The surface covered by this minibinder lay on RimM, a ribosome maturation factor from Actinomycetes, and combined charged loops, exposed backbone and a hydrophobic patch.

Target sequence: MSTDANDSGERVVVGRIGKPHGIHGDVYVQPLTDVPEVRFSDGNVLYAGDPVNGNLQIETTKEHSGRLIAHFVGVETRNGAEELRNALLETDIDPKELPGEDGEFFDRQLQGLVATDPAGTVIGQVNDVVHLPAQDLLAVQLVDGSERLIPFVSAIVPTVDLAAGKVVIDAPPGLLEDDVEDDDESSGPQD

Starting binder: RPRRYDRRIKRIEFDDDIEVQPELSPDDELVLFFASYDEDGRPIFYIIRLNRDGDIRLQRFRLN

Predicted starting complex, target first:
């Protein structure tokens, strides 16, 4: 869904070009992505906005003291590097692209998925992802209007079907309720 | 106005070694996720959300 600038499609900003580094065309890049190793990998082509207004191809990158440094193909001098300064770097999103290994997703791929129980009954929709240091959670708005945090683990979320636009939540008792005073008072008929 | 960028998430296995620490959510909501153990040594999990207005929401569950 690539469109002109007034008709936003599936494009994201991934960084901003900073000042030159050295005399051979390198620049600092401020990452605006959680996956800089994906977006700034060798050979990737990114669109650079004003003042560049054109594509740039990553030749190499390096990291120094937590700062990303990029060398773009054909940019070989400090003057050439200075001409890139302040440009936002963007990439088109392939909605089927996955960030890495099995079980990894981009947050945007999960936002908006229809949530069902294992029987296929619609229970809500994924609003957002909450990132904690050791555990990520889905924020799911239930059909009753409430929002629940759902641990993103196989036992509770056995299925993510991006093609069908849905996620299956196999919720233990208490997970989908705001106020559980007693395990025996879970919200409905017992199994 | 949160910026849209490539944040990633990984689905993991729940196991006995999961340690959970609290962190603020992007909307200045504190989220705590932790376990305690019952008499039989089985974990009971808690998710607590505290927003800036002091509202508290609790989810409490066991794995099957």
């Amino acid at each position: 869904m690539s469109t002109d600038a007034n008709d936003s499609g599936e494009r994201v900003v991934v960084g901003r070009i900073g000042k030159p580094h050295g005399i051979h065309g390198d620049v600092y890049v401020q990452p605006l992505t959680d996956v800089p190793e994906v977006r700034f990998s060798d050979g990737n082509v990114l669109y650079a906005g004003d003042p560049v207004n054109g594509n740039l191809q990553i030749e190499t990158t390096k990291e120094h003291s937590g700062r990303l440094i990029a060398h773009f193909v054909g940019v070989e001098t400090r003057n050439g590097a200075e001409e890139l300064r302040n440009a936002l770097l963007e990439t088109d999103i392939d909605p089927k692209e996955l960030p890495g290994e099995d079980g990894e997703f981009f947050d945007r791929q999960l936002q908006g998925l229809v949530a069902t129980d294992p029987a296929g009954t619609v229970i809500g929709q994924v609003n957002d992802v909450v990132h904690l240091p050791a555990q990520d959670l889905l924020a799911v708005q239930l059909v009753d209007g409430s929002e629940r945090l759902i641990p993103f683990v196989s036992a509770i979320v056995p299925t993510v079907d991006l093609a069908a636009g849905k996620v299956v939540i196999d919720a233990p008792p208490g997970l989908l309720e705001d106020d559980v005073e007693d395990d025996d008072e879970s919200s409905g008929p017992q199994d | 106005r949160p910026r849209r960028y490539d944040r990633r998430i990984k689905r993991i296995e729940f196991d006995d070694d999961i340690e959970v620490q609290p962190e603020l959510s992007p909307d200045d909501e504190l989220v705590l996720f932790f376990a305690s153990y019952d008499e039989d040594g089985r974990p009971i999990f808690y998710i607590i959300r505290l927003n800036r207005d002091g509202d508290i929401r609790l989810q409490r569950f066991r794995l099957n």

Binder residues 5 to 12 ran past target D34, along F105 and on to F152 and S154, while the binder's sheet covered target L132, L149 and P151. All structures and effects on binding here were computed predictions, and none was measured. Each variant was built on and compared with the reference, the best design up to then, initially the starting binder.

The variant with R to L at position 57 was predicted to bind about as strongly as the reference, which stayed. Neither side chain kept a steady target contact from this strand, so the charge seemed dispensable.

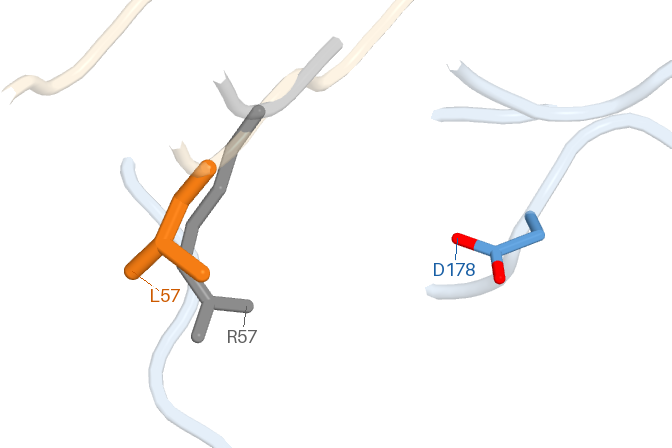
R to L at position 57 near target D178, with the old side chain gray, the new one orange and the target blue. Only one of the repeated predictions is pictured each time, with dashes for its possible hydrogen bonds; the text follows the consensus of the predictions, so the two can differ.

With D to V at position 6, R to Q at 11, E to D at 19 and F to I at 61, predicted affinity fell sharply, and the variant was dropped. It could not be placed reliably. Valine could not keep binder D6's salt bridges to target R39 and R108, but binder R11 and F61 had also been well engaged, so the cause remained open.

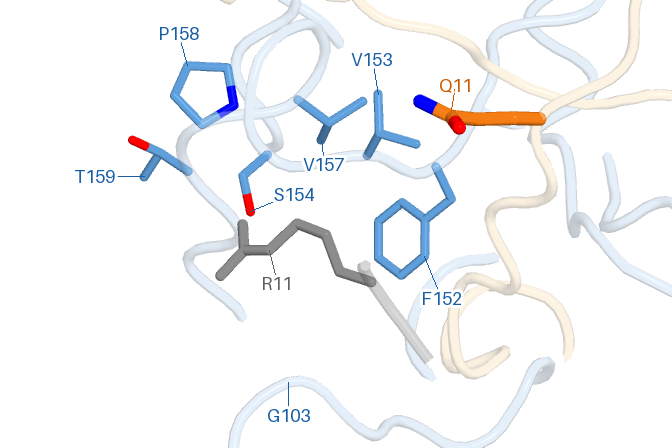
R to Q at position 11, laid onto the earlier pose, beside target G103, F152 and V157.

Combining K to V at position 10, I to Y at 12, E to K at 19 and R to E at 60 was predicted to be neutral for binding, and the reference stayed. Binder V10 still lay against target E104, and Y12 kept the backbone hydrogen bonds to target F152 and S154, which many side chains should allow. Both charge reversals were peripheral.

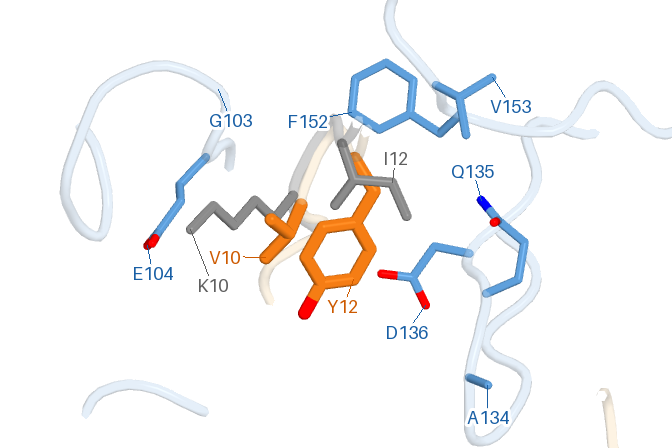
I to Y at position 12 and K to V at 10, with target E104, D136 and F152.

The variant with D to E at position 6, K to M at 10, I to E at 12 and F to Y at 14 was expected to bind about equally well and was not kept. Binder E6 preserved the salt bridges to target R39 and R108, and E12 the backbone pairing. Binder M10 still touched target E104, while Y14 retained target V153 but lost P151.

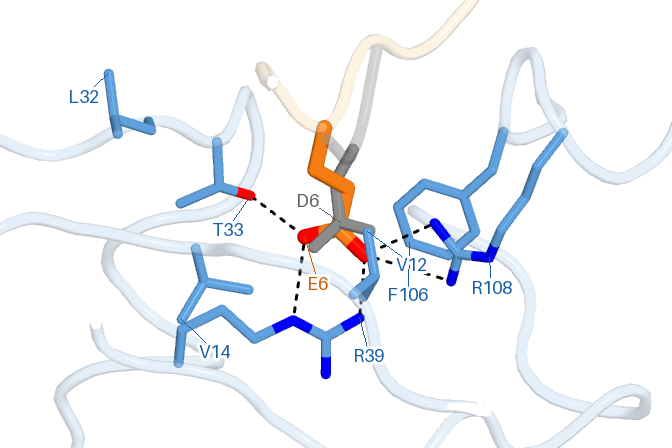
D to E at position 6, with target T33, R39 and R108.

For Q to Y at position 21, R to L at 57 and F to D at 61, predicted affinity declined steeply, and the variant was discarded. No dependable pose emerged. Binder F61 had rested on target P151, P172, G174 and L175, a nonpolar patch where aspartate would be costly to bury. That was a plausible cause, although the substitution at 21 was not tested separately.

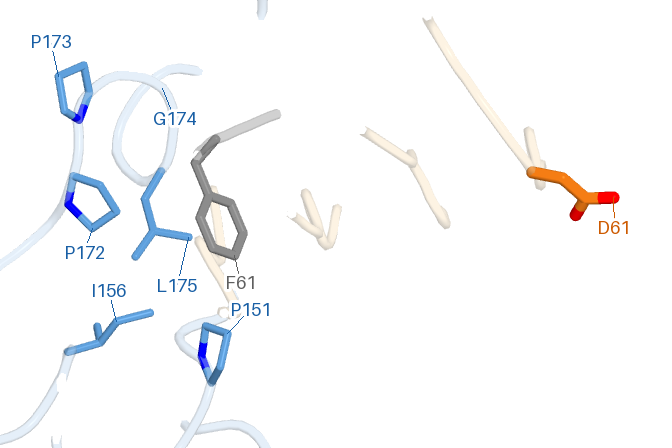
F to D at position 61, laid onto the earlier pose, with target P151, P172 and L175.

Together, R to G at position 11, Q to F at 59 and R to H at 60 were predicted to be very detrimental to binding and were rejected. The pose was uncertain. Glycine removed a side chain that had lain along target F152 to V157, and phenylalanine could not reproduce binder Q59's hydrogen bond to the target L149 backbone. Either loss might have mattered.

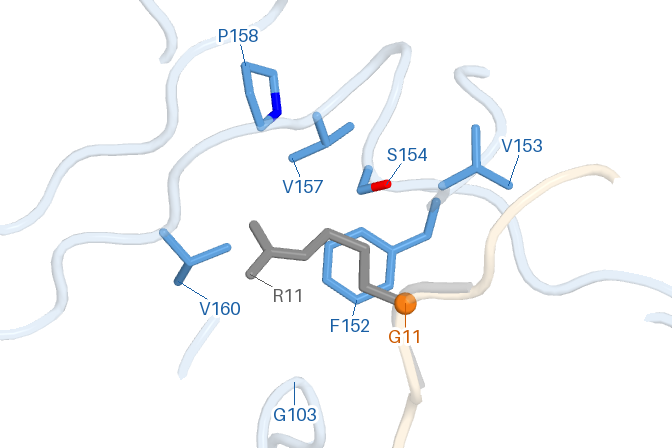
R to G at position 11, with target F152, V153 and V157.

The variant with I to A at position 9 was predicted to bind more strongly, and it became the reference. Alanine gave up packing against target F105, L110 and V129 but kept D136, F152 and the backbone hydrogen bond to F105. Binder K10 gained a backbone bond to target D136. The contacts did not fully explain the gain; perhaps a smaller side chain let the strand settle more comfortably.

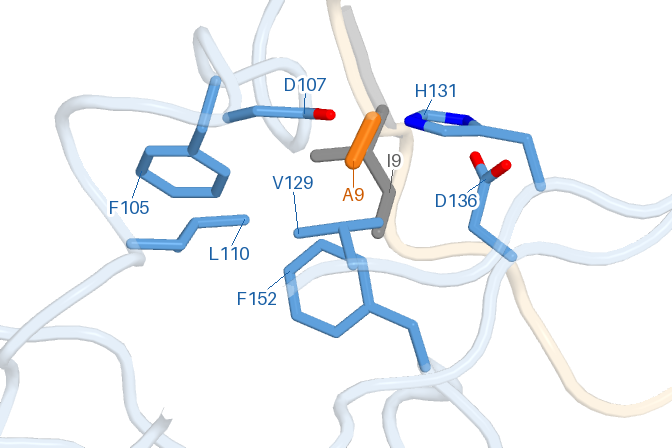
I to A at position 9, with target F105, L110, V129 and F152.

For P to I at position 22, predicted affinity declined, and the reference stayed. The strand's proline had made no lasting contact, and isoleucine only grazed target L132 and P133. However, the pose shifted, and binder D6 lost its backbone bond to target D34, suggesting an indirect effect.

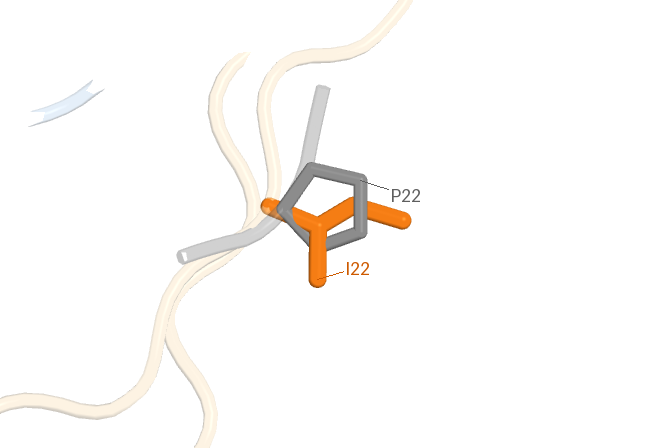
P to I at position 22, with the old binder laid onto the new pose and no target residue close enough to draw.

Q to M at position 59 was expected to be very detrimental to binding and was rejected. In the reference, this strand glutamine hydrogen-bonded to the backbone of target L149 and L175. Methionine, similar in size but lacking the amide, merely brushed the site, and binder R49 lost its bond to the target E147 backbone. The amide appeared to anchor this edge of the sheet.

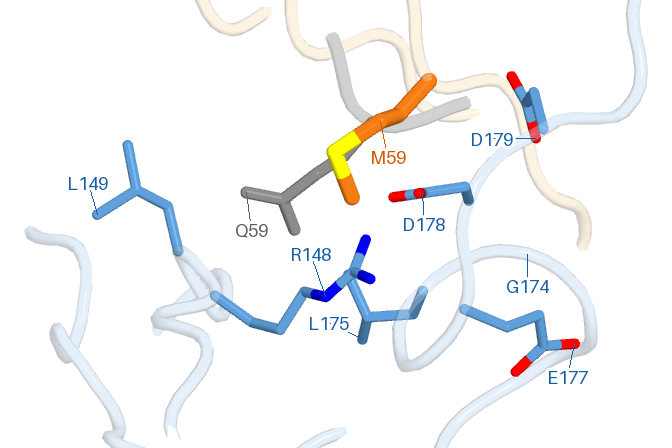
Q to M at position 59, with target R148, L149 and L175.

The variant with D to E at position 6, R to K at 8, K to R at 10 and E to T at 13 was predicted to bind more strongly and replaced the reference. Binder E6 reached target R108 as well as R39, whereas the reference's aspartate bridged only R39. Binder T13 hydrogen-bonded to target S154, and K8 and R10 stayed against target E104. No substitution could be credited alone, and E6 had already appeared in a neutral combination.

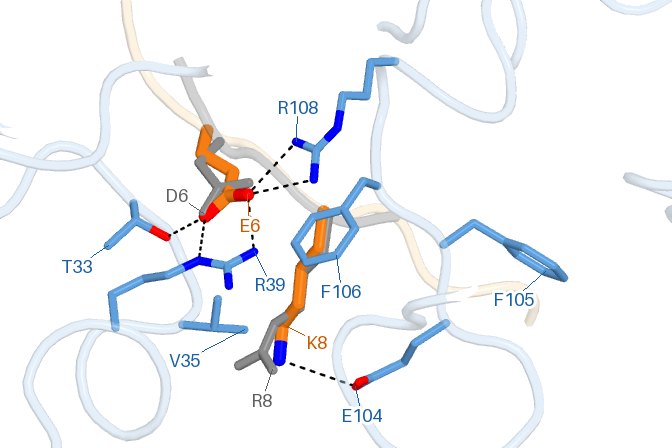
D to E at position 6 and R to K at 8, with target R39, E104 and R108.

For L to I at position 24, predicted affinity held steady, and the reference stayed. Leucine had only skimmed target L132 and P133 from its strand, so little seemed lost when isoleucine made no consistent contact.

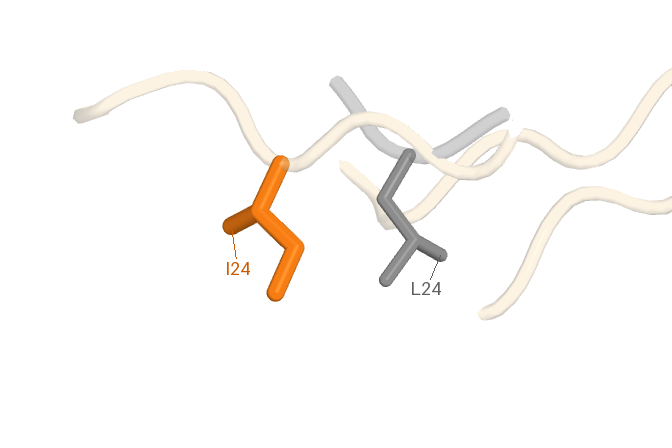
L to I at position 24, with the old binder laid onto the new pose and no target residue within drawing range.

The combination of R to K at position 10, R to H at 49 and R to V at 62 was predicted to be very detrimental to binding and was dropped. Binder K10 kept its contacts and added a salt bridge to target E101, while position 62 remained marginal. Binder H49, shorter and mostly uncharged, still touched target L149 but lost the salt bridge to E147, making it the leading suspect.

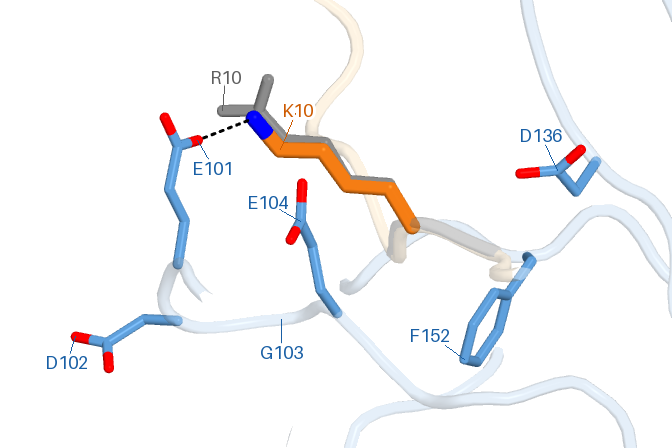
R to K at position 10, with target E101, E104 and D136.

The variant with Y to R at position 5, P to I at 22 and D to K at 27 was expected to bind more strongly and became the reference. Binder R5 formed a salt bridge with target D34 and a hydrogen bond to the P31 backbone, where tyrosine had packed along L32 to D34. Binder K27 bridged to target E147 from a loop position previously out of contact. Since I22 had been unfavorable alone, the new charge pairs were the likelier explanation, though neither was isolated.

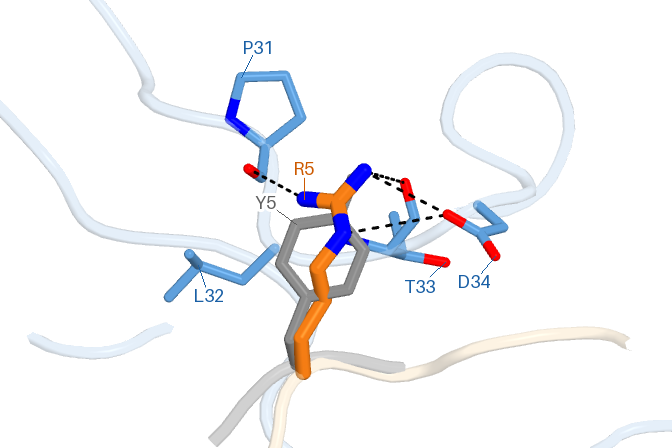
Y to R at position 5, with target P31, L32 and D34.

With E to M at position 6, R to A at 11 and I to N at 12, predicted affinity dropped sharply, and the reference stayed. Binder M6 lost the salt bridges to target R39 and R108, A11 retained only target F152, and N12 kept backbone bonding to S154 but not F152. Both ends of this binder segment seemed to loosen together.

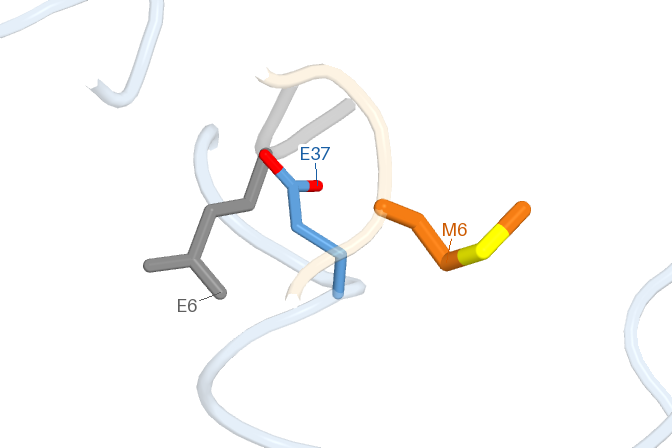
E to M at position 6, with the old binder laid onto the new pose, near target E37.

Combining K to R at position 8, R to I at 11 and S to T at 36 was predicted to be neutral for binding, and the variant was not kept. Binder R8 preserved the salt bridge to target E104, and position 36 stayed out of contact. Binder I11 lost the hydrogen bonds to target V157 and P158 but still packed against F152, V153, S154 and V157, suggesting that nonpolar bulk mattered more there than charge.

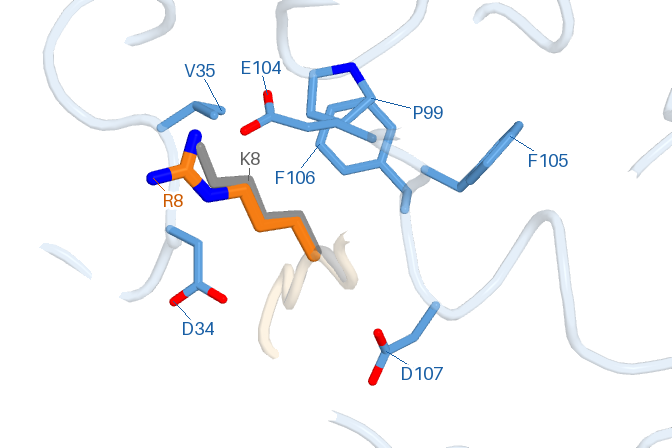
K to R at position 8, with target D34, P99 and E104.

The best design overall was therefore the variant that introduced binder R5, I22 and K27, while inheriting E6, K8, A9, R10 and T13. It had a confidently modelled interface and was predicted to bind far better than the starting binder.

Final binder: RPRRRERKARRITFDDDIEVQIELSPKDELVLFFASYDEDGRPIFYIIRLNRDGDIRLQRFRLN

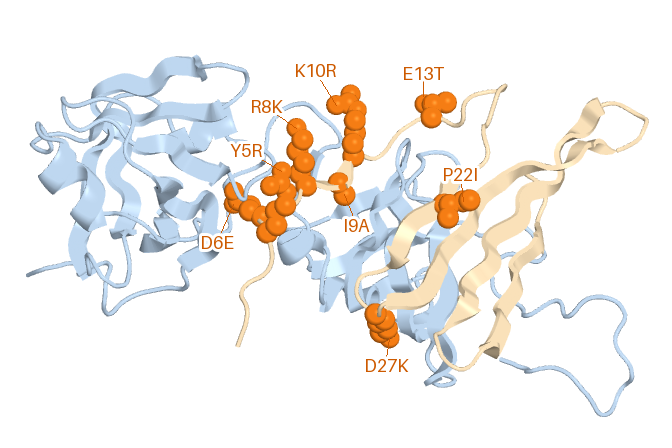
The final complex, with the target pale blue, the binder pale orange and side chains that differed from the start as orange spheres.

The predictions favored an extended binder segment paired with the target backbone, carrying an acid at position 6 for target R39 and R108, a small residue at 9, and arginine or a bulky aliphatic residue at 11 beside target F152. Basic residues at binder positions 5, 8 and 10 suited target D34, E101 and E104. On the sheet side, the predictions favored glutamine at 59 for the target backbone and, less certainly, phenylalanine at 61 for the patch around target P151, with R49 and K27 facing target E147.

The clearest thing to avoid was replacing binder Q59 with a nonpolar residue. Removing the acid at 6, cutting 11 down to alanine or glycine, shortening 49 and charging 61 also accompanied large predicted losses, though only in combinations. Binder positions 24 and 57 tolerated the substitutions tried, whereas position 22 showed that even a residue outside the interface could influence the modelled pose.